# A nanobody against a PhnB-like protein, swap by swap

The starting design was a 117-residue nanobody, modelled with its three binding loops (CDR1, CDR2 and CDR3) and part of its framework against a PhnB-like domain-containing protein. All structures and binding outcomes here were computed, and none was measured.

Target sequence: MPVTLNPYLNFRGTAREALEFYHAIFGGTLNISTFADFQASESPADADLVMHGQIDGADGLTIMAADVPAHMEYHGISGVSVSISGDDDAVIRGYWNGLSDGATVLQPLEVAPWGDAFGMLLDRFGASWLVNISGTAA

Starting nanobody: QVQLVESGGGLVQPGGSLRLSCAASRSIFSFVAMGWYRQAPGKERESVASHFFLGFTYYADSVKGRFTISRDNAKNTVYLQMNSLKPEDTAVYYCTTMDLRTGTQSWGQGTQVTVSS

Predicted structure:
């Protein structure tokens, strides 16, 4: 099996909502397993929590996520950003526009003097994103 | 496919201890939930303990404080330490795994645990 690398985002109870939000933006196939699917929930509050979820998109656009159960420590998402980069302006701006719904924009997606566009945001679920669109010099 | 091999069952007196082991056939041990279920004669199969990816654990109320699930990733093995055993713990114990990427669940053949004086 080949080696893979992708983000794994942990949430406190909002993983399903976050995955559905990302799925609407990035497309692909969404699979979610809950703690109840494995018959391992101790309470009704934990039954619908996401034990593991993932979006399998084209060309390695894989996002994984889970909920941290209530009895476990959760420290939020900090010190890490998910990076989206490439040269397809229309596609990447589409992702940016989707992610921006409900977000705190830290750096607006703007063209730099050398041709790249760059933006940073904190989405409504607490995940940090950065976006770079490579420019073309004439 | 994942194949599961259970061991450690047997006959024990009330108050005694047993340690069950379940070895998985594959060397890659990521994105898997593993657990133990049991089925007593005339009863439905019930979840006993589970160990999830990222270290989360759950226990049935009837075994909390007496049973401990643990995992050795280097050996692709999950354990069930059963202490203070009671006659009502008598059952066939099944190891199970779920591939979290696909939701596919696999089961072992079961090991008998009998708690009797």
């Amino acid at each position: 099996m080949p080696v893979t690398l992708n983000p794994y985002l942990n949430f406190r109870g909002t993983a399903r909502e976050a995955l559905e939000f990302y799925h609407a933006i990035f497309g692909g196939t969404l699979n979610i397993s809950t703690f109840a699917d494995f018959q391992a929930s101790e309470s009704p509050a934990d039954a619908d929590l996401v034990m593991h979820g993932q979006i399998d998109g084209a060309d390695g656009l894989t996002i994984m996520a889970a909920d941290v159960p209530a009895h476990m420590e959760y420290h939020g998402i900090s010190g890490v950003s998910v990076s989206i980069s490439g040269d397809d302006d229309a596609v990447i701006r589409g992702y940016w526009n989707g992610l921006s719904d409900g977000a705190t924009v830290l750096q607006p997606l703007e063209v730099a003097p050398w041709g790249d566009a760059f933006g940073m945001l904190l989405d409504r679920f607490g995940a940090s994103w950065l976006v770079n669109i490579s420019g073309t010099a004439a | 496919q994942v194949q599961l091999v259970e061991s450690g069952g047997g006959l024990v007196q009330p108050g005694g201890s047993l340690r069950l082991s379940c070895a998985a056939s594959r060397s890659i041990f990521s994105f898997v939930a593993m657990g133990w279920y049991r089925q007593a004669p005339g009863k439905e199969r019930e979840s006993v303990a589970s160990h999830f990816f990222l270290g989360f654990t759950y226990y049935a109320d009837s075994v909390k404080g007496r049973f401990t699930i643990s995992r050795d990733n280097a050996k692709n093995t999950v354990y069930l330490q059963m202490n203070s055993l009671k006659p009502e713990d008598t059952a066939v114990y099944y190891c199970t795994t779920m591939d979290l990427r696909t939701g596919t669940q696999s089961w072992g053949q079961g090991t008998q645990v009998t708690v009797s004086s």

Numbering runs sequentially along each chain and follows no antibody scheme.

The target's Phe38, on a helix, sat among the binder's Ala33, Ser50, Phe52, Thr96, Met98 and Gln105. Framework residues Tyr37 and Ser47 hydrogen-bonded to the target backbone at Phe38 and Gln39, respectively, and Lys64 formed a salt bridge with target Glu42. In CDR2, Phe56 and Tyr58 lay against target loops, while CDR3 reached strands bearing Met51, His52 and Gln54.

A script chose the swaps. Each step was made from, and compared with, the best design so far, called the current lead.

## Around target Tyr8 and Phe38

Step 1 swapped phenylalanine 53 to alanine and leucine 100 to lysine, and the predicted effect on binding was neutral. In CDR2, Ala53 gave up the contact with target Tyr8. In CDR3, Lys100 kept target His52 but traded Met51 for Met64. Binder Val32 gained contacts as Phe31 lost them, so the changes may have balanced. Neither swap was kept.

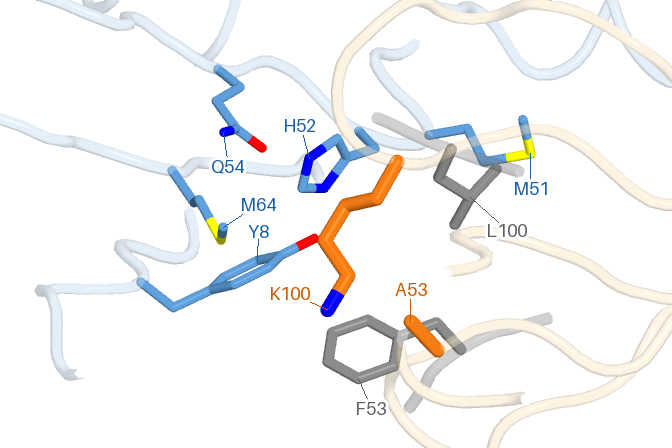
Leucine 100 to lysine and phenylalanine 53 to alanine, with old side chains gray, new ones orange, and target Tyr8, Met51, His52, Gln54 and Met64 blue. In every panel, a dashed line is a polar contact in that particular model; a bond that most other predictions lack is treated as absent in the text.

Step 2, methionine 34 to isoleucine with phenylalanine 53 to serine, seemed binding-neutral in the model. Position 34 in CDR1 only grazed target Phe38 with either side chain. Ser53 let go of target Tyr8, again suggesting that this contact was dispensable. The starting design remained the current lead.

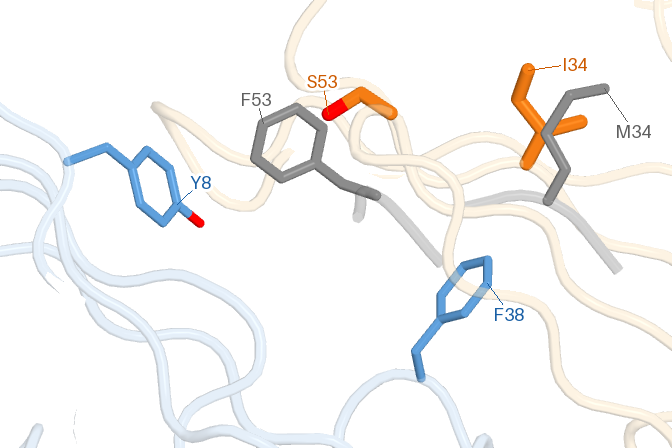
Phenylalanine 53 to serine and methionine 34 to isoleucine, with target Tyr8 and Phe38.

I'd call step 3, alanine 33 to isoleucine with glutamine 105 to aspartate, a predicted loser for binding. Ala33 had rested against target Phe38 and Met51, and Gln105 against Phe38. The variant had no reliable pose and was dropped. Crowding by isoleucine or a negative charge beside the aromatic ring could have been responsible.

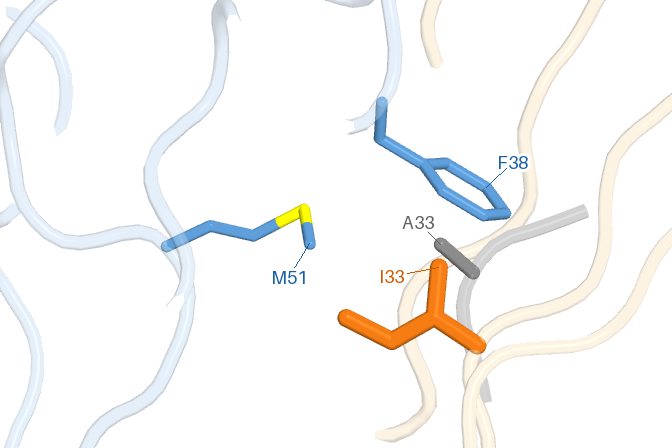
Alanine 33 to isoleucine, with target Phe38 and Met51.

The short version for step 4, leucine 54 to tyrosine with methionine 98 to asparagine, was weaker predicted binding. Leu54 had touched target Tyr8, and Met98 had lain against target Asp37 and Phe38. This variant could not be placed confidently either, and was discarded. Tyrosine may have been too bulky, or asparagine too short and polar to replace methionine's packing.

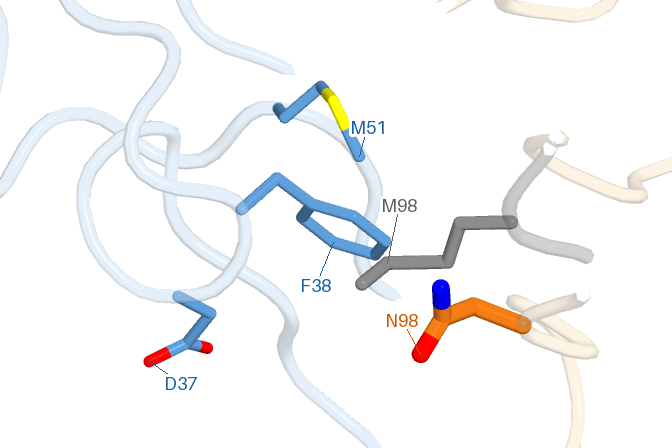
Methionine 98 to asparagine, with target Asp37, Phe38 and Met51.

The computed verdict on step 5, glycine 35 to leucine with phenylalanine 52 to arginine, was greatly reduced binding. Phe52 had nestled among target Phe35, Phe38, Ala40 and Met51, a hydrophobic patch ill suited to a charge. Binder Gly35 had only brushed Phe38, but leucine might not have fitted there. Without a dependable pose, both explanations remained inferences. The pair was rejected.

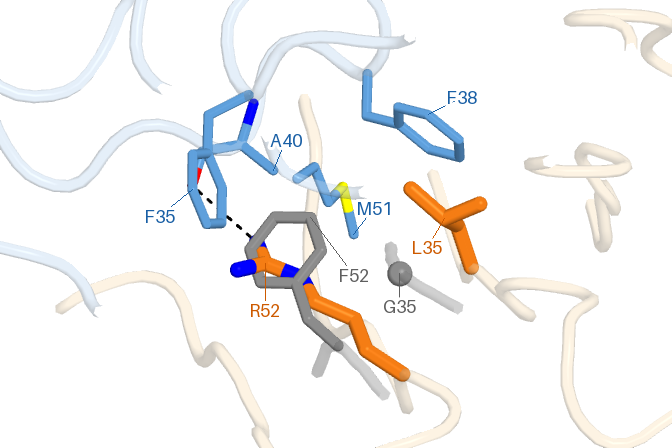
Phenylalanine 52 to arginine and glycine 35 to leucine, with target Phe35, Phe38, Ala40 and Met51.

Step 6 looked at methionine 34 to valine with threonine 57 to serine, and the predicted call was no change in binding. Val34 stayed at the fringe of target Phe38, while Ser57 in CDR2 lost threonine's glancing contact with target Glu42 and His71. Neither position appeared to contribute much, and the current lead stood.

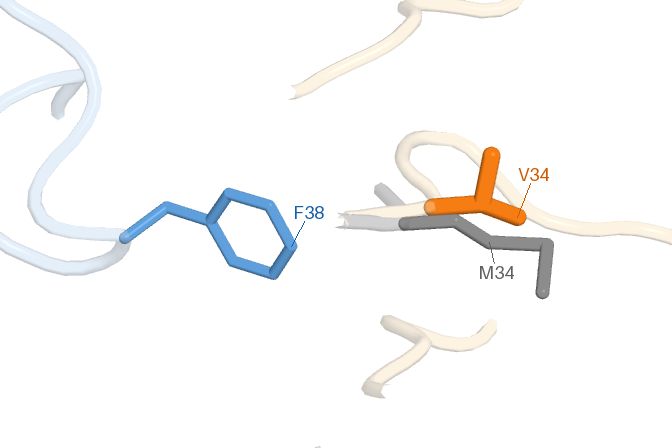
Methionine 34 to valine, with target Phe38.

In step 7, the effect of phenylalanine 53 to methionine on modelled binding was neutral. Methionine leaned on target Tyr8 as phenylalanine had, so a flexible nonpolar chain apparently served as well as a ring. The swap was not carried forward.

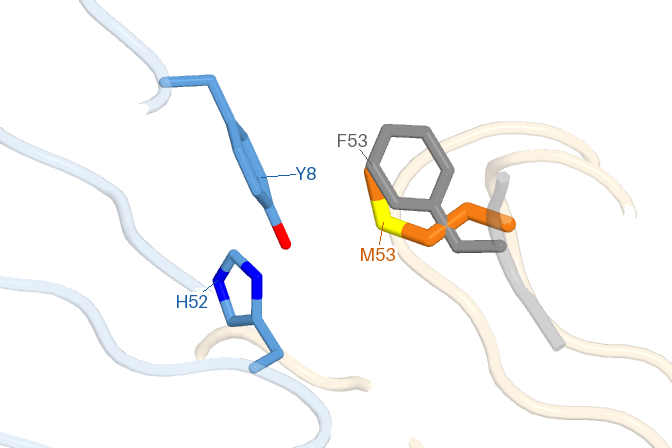
Phenylalanine 53 to methionine, with target Tyr8 and His52.

Step 8, glycine 35 to valine, seemed to leave predicted binding where it was. Val35 made fuller contact with target Phe38, but the nearby hydrogen bonds shifted: binder Tyr37 lost its bond to the Phe38 backbone, and Ser47 gained one. A modest side chain apparently fitted without net benefit, and glycine stayed.

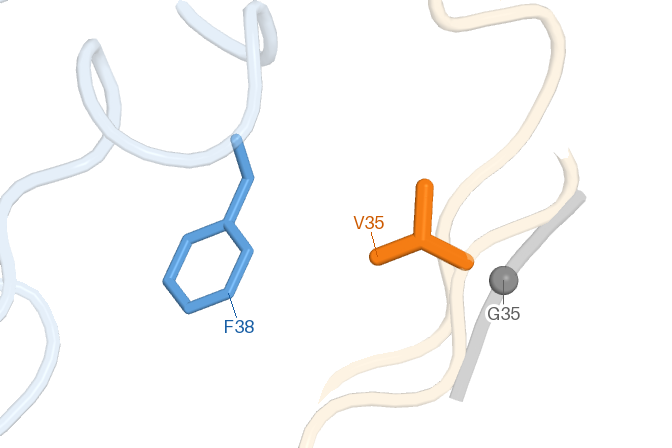
Glycine 35 to valine beside target Phe38, with the old binder laid onto the new pose.

I'd call step 9, phenylalanine 53 to alanine with arginine 101 to glycine, neutral for predicted binding. Ala53 again lost target Tyr8. Arg101 in CDR3 had rested on target Gln54, whereas Gly101 made a backbone hydrogen bond to target Asn31, perhaps compensating for the missing side chain. Neither swap was retained.

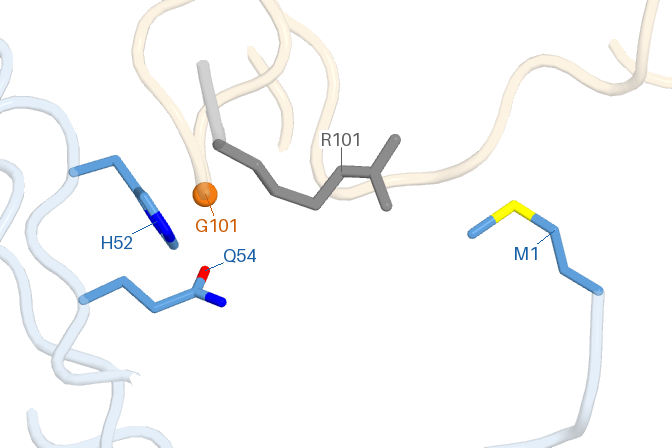
Arginine 101 to glycine, with target Met1, His52 and Gln54.

For step 10, glycine 35 to arginine with phenylalanine 53 to tyrosine, the short version was far worse predicted binding. No trustworthy pose emerged, and the pair was dropped. Position 53, beside target Tyr8, had tolerated several replacements, so the likelier cause was a long, charged arginine next to target Phe38. Neither swap was tested alone, however.

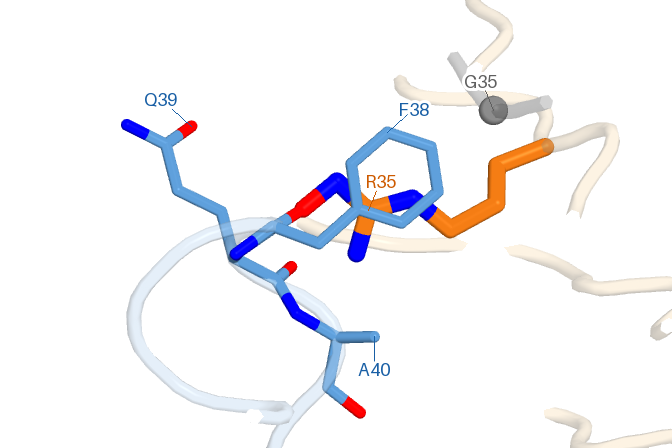
Glycine 35 to arginine, with target Phe38, Gln39 and Ala40.

## The target helix and the strands around His52

The verdict on step 11, serine 50 to phenylalanine, was improved binding in the model. Both side chains met target Phe38 from CDR2, but a large nonpolar ring probably covered it better than a small hydroxyl-bearing group. Binder Tyr58 also gained a hydrogen bond to the backbone of target Gln39. This design became the current lead.

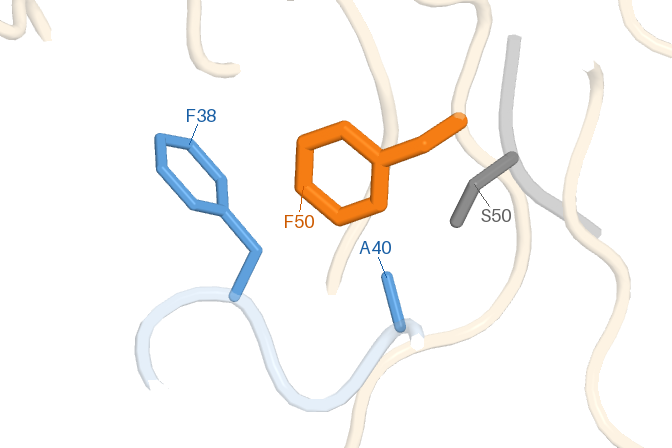
Serine 50 to phenylalanine, with target Phe38 and Ala40.

Step 12 looked at valine 32 to alanine with glycine 103 to phenylalanine, and the predicted call was enhanced binding. Ala32 lost valine's contact with target His52. Where Gly103 in CDR3 had made no lasting contact, Phe103 spread across the target strands at Asn31, Ile32, Ser33, His52 and Gln54. Binder Leu100 added a backbone hydrogen bond to His52. The new ring was the plausible source of the gain, though it was never isolated. Both swaps were kept.

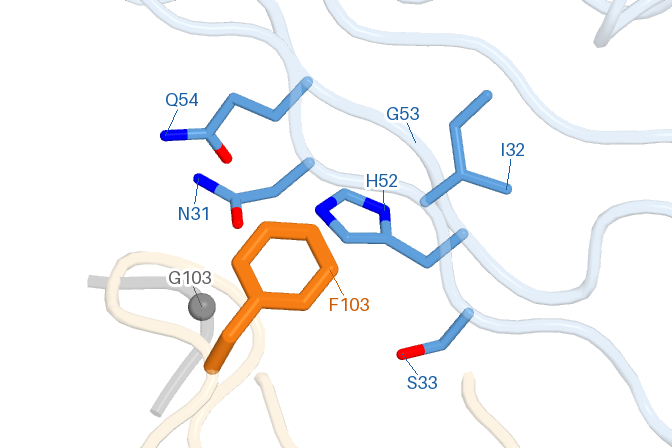
Glycine 103 to phenylalanine, with target Asn31, Ile32, Ser33, His52, Gly53 and Gln54.

## CDR2 and its neighbouring loops

In step 13, the predicted effect of phenylalanine 56 to histidine with tyrosine 58 to threonine was detrimental to binding. His56 kept target Phe35, Pro69 and Met72 and added a hydrogen bond to His71. Thr58 touched target Ala40 and Glu42 but lost tyrosine's bond to the Gln39 backbone. That loss, or histidine's greater polarity among nonpolar neighbours, may have outweighed the new bond. The current lead stood.

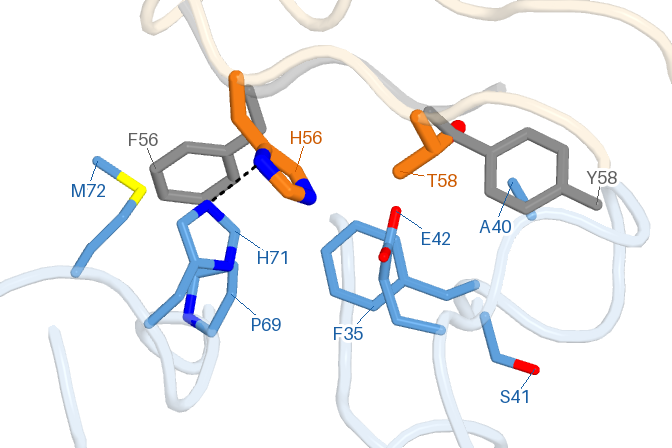
Phenylalanine 56 to histidine and tyrosine 58 to threonine, with target Phe35, Ala40, Ser41, Glu42, Pro69, His71 and Met72.

Step 14, phenylalanine 53 to valine with leucine 100 to lysine, seemed to help modelled binding, and both swaps were carried forward. Val53 still met target Tyr8. Lys100 kept the backbone bond to target His52 and exchanged Met51 for Met64, presumably packing through its long hydrocarbon stem. Binder Ala32 picked up target Met51 and His52, and Leu54 reached target Asn10. Lysine had been part of a neutral pair in step 1, so the gain may have depended on valine or on the intervening swaps.

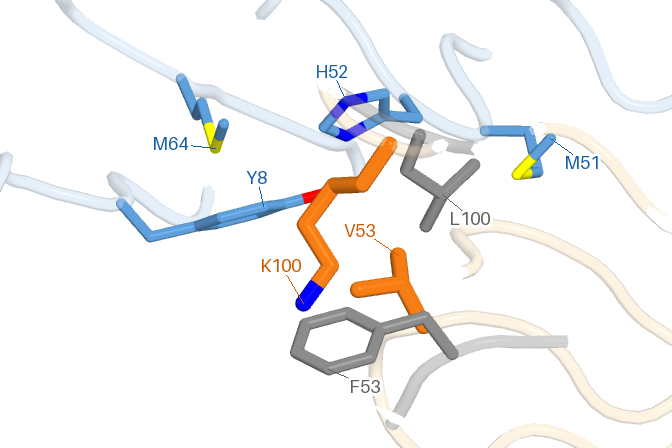
Leucine 100 to lysine and phenylalanine 53 to valine, with target Tyr8, Met51, His52 and Met64.

I'd call step 15, phenylalanine 29 to serine, a predicted winner for binding. Neither side chain at this CDR1 position held a steady contact with the target, so the contacts did not explain the result. Ser29 joined the current lead.

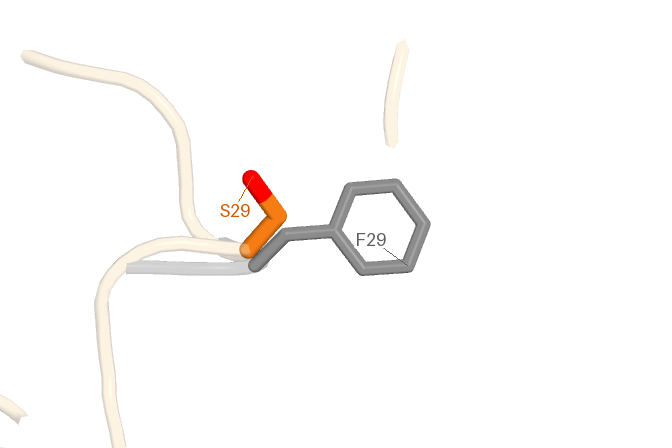
Phenylalanine 29 to serine, with no target residue close enough to be drawn.

The short version for step 16, phenylalanine 50 to leucine with tyrosine 59 to asparagine, was no expected change in binding. Leu50 still covered target Phe38, suggesting that nonpolar bulk mattered more there than aromaticity. Binder position 59 only skimmed target Glu42 before and after. Neither swap was adopted.

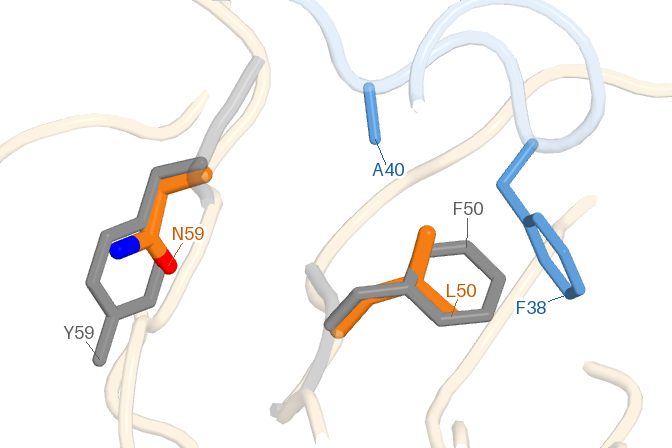
Phenylalanine 50 to leucine and tyrosine 59 to asparagine, with target Phe38 and Ala40.

The computed verdict on step 17, tyrosine 58 to glutamate, was reduced binding. Tyr58 had bonded to the backbone of target Gln39 and lain over Ala40 and Ser41, whereas Glu58 held on to nothing. Binder Ser47 also lost its hydrogen bonds to Gln39. Like threonine earlier, glutamate probably could not supply tyrosine's reach and flat surface, and target Glu42 may also have repelled it. Tyrosine stayed.

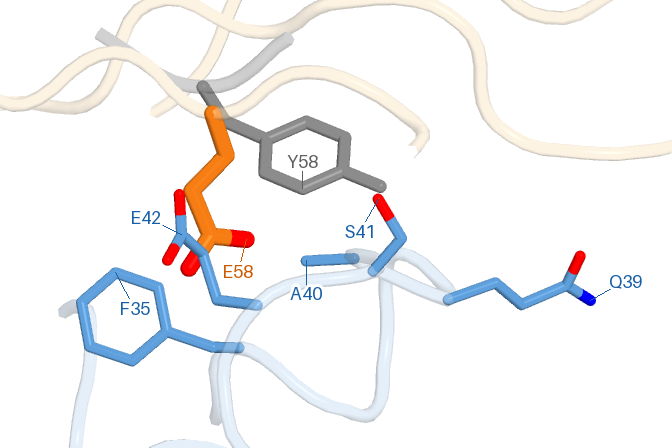
Tyrosine 58 to glutamate, with target Phe35, Gln39, Ala40, Ser41 and Glu42.

Step 18 looked at methionine 98 to phenylalanine with arginine 101 to serine, and the predicted call was weaker binding. Phe98 kept target Ser33 and Phe38 and added Met51. However, Ser101 lost the backbone hydrogen bond to target Gln54, and binder Lys100 lost its own to His52. Either swap might have nudged CDR3 away from that strand, and neither was kept.

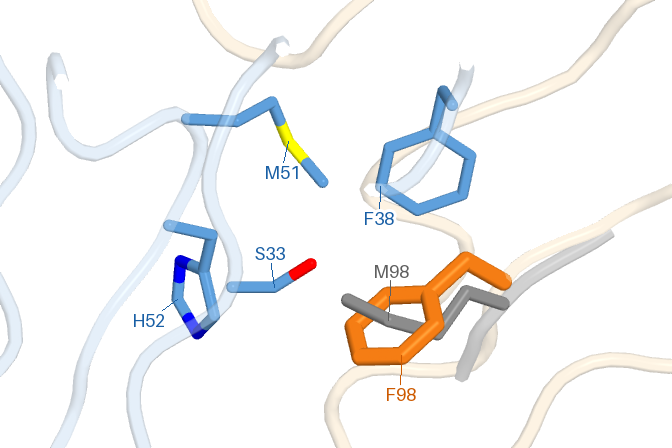
Methionine 98 to phenylalanine, with target Ser33, Phe38, Met51 and His52.

## The whole interface

The best design overall came from step 15 and carried Ser29, Ala32, Phe50, Val53, Lys100 and Phe103. Its predicted binding was far better than that of the starting design, and its interface was modelled with confidence.

Final nanobody: QVQLVESGGGLVQPGGSLRLSCAASRSISSFAAMGWYRQAPGKERESVAFHFVLGFTYYADSVKGRFTISRDNAKNTVYLQMNSLKPEDTAVYYCTTMDKRTFTQSWGQGTQVTVSS

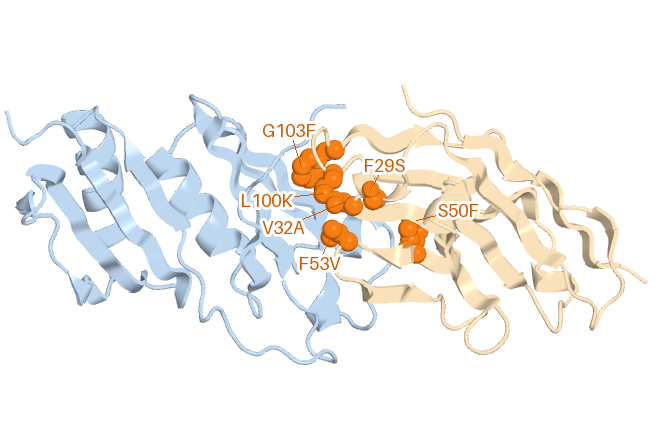
The whole final complex, with the target pale blue, the binder pale orange and the side chains that differ from the start as orange spheres.

The predictions favored a nonpolar enclosure for target Phe38, with phenylalanine or leucine at binder position 50 alongside Phe52, Met98 and a small Ala33. Against the target loops, they favored Phe56 and especially Tyr58, which offered both a ring and a hydrogen bond. Framework Tyr37, Ser47 and Lys64 supplied further polar contacts, though they were never varied.

Along the target strands, the favored designs combined a broad aromatic side chain at binder position 103 with backbone hydrogen bonds from Lys100 and Arg101. Binder positions 34 and 53 accepted several side chains, and serine was preferred to phenylalanine at 29.

The predictions argued directly against glutamate at binder position 58. Less certainly, because the swaps came in pairs, they argued against crowding or charging the space around target Phe38 with isoleucine at 33, leucine or arginine at 35, arginine at 52 or aspartate at 105, and against adding CDR3 packing at the expense of its backbone hydrogen bonds.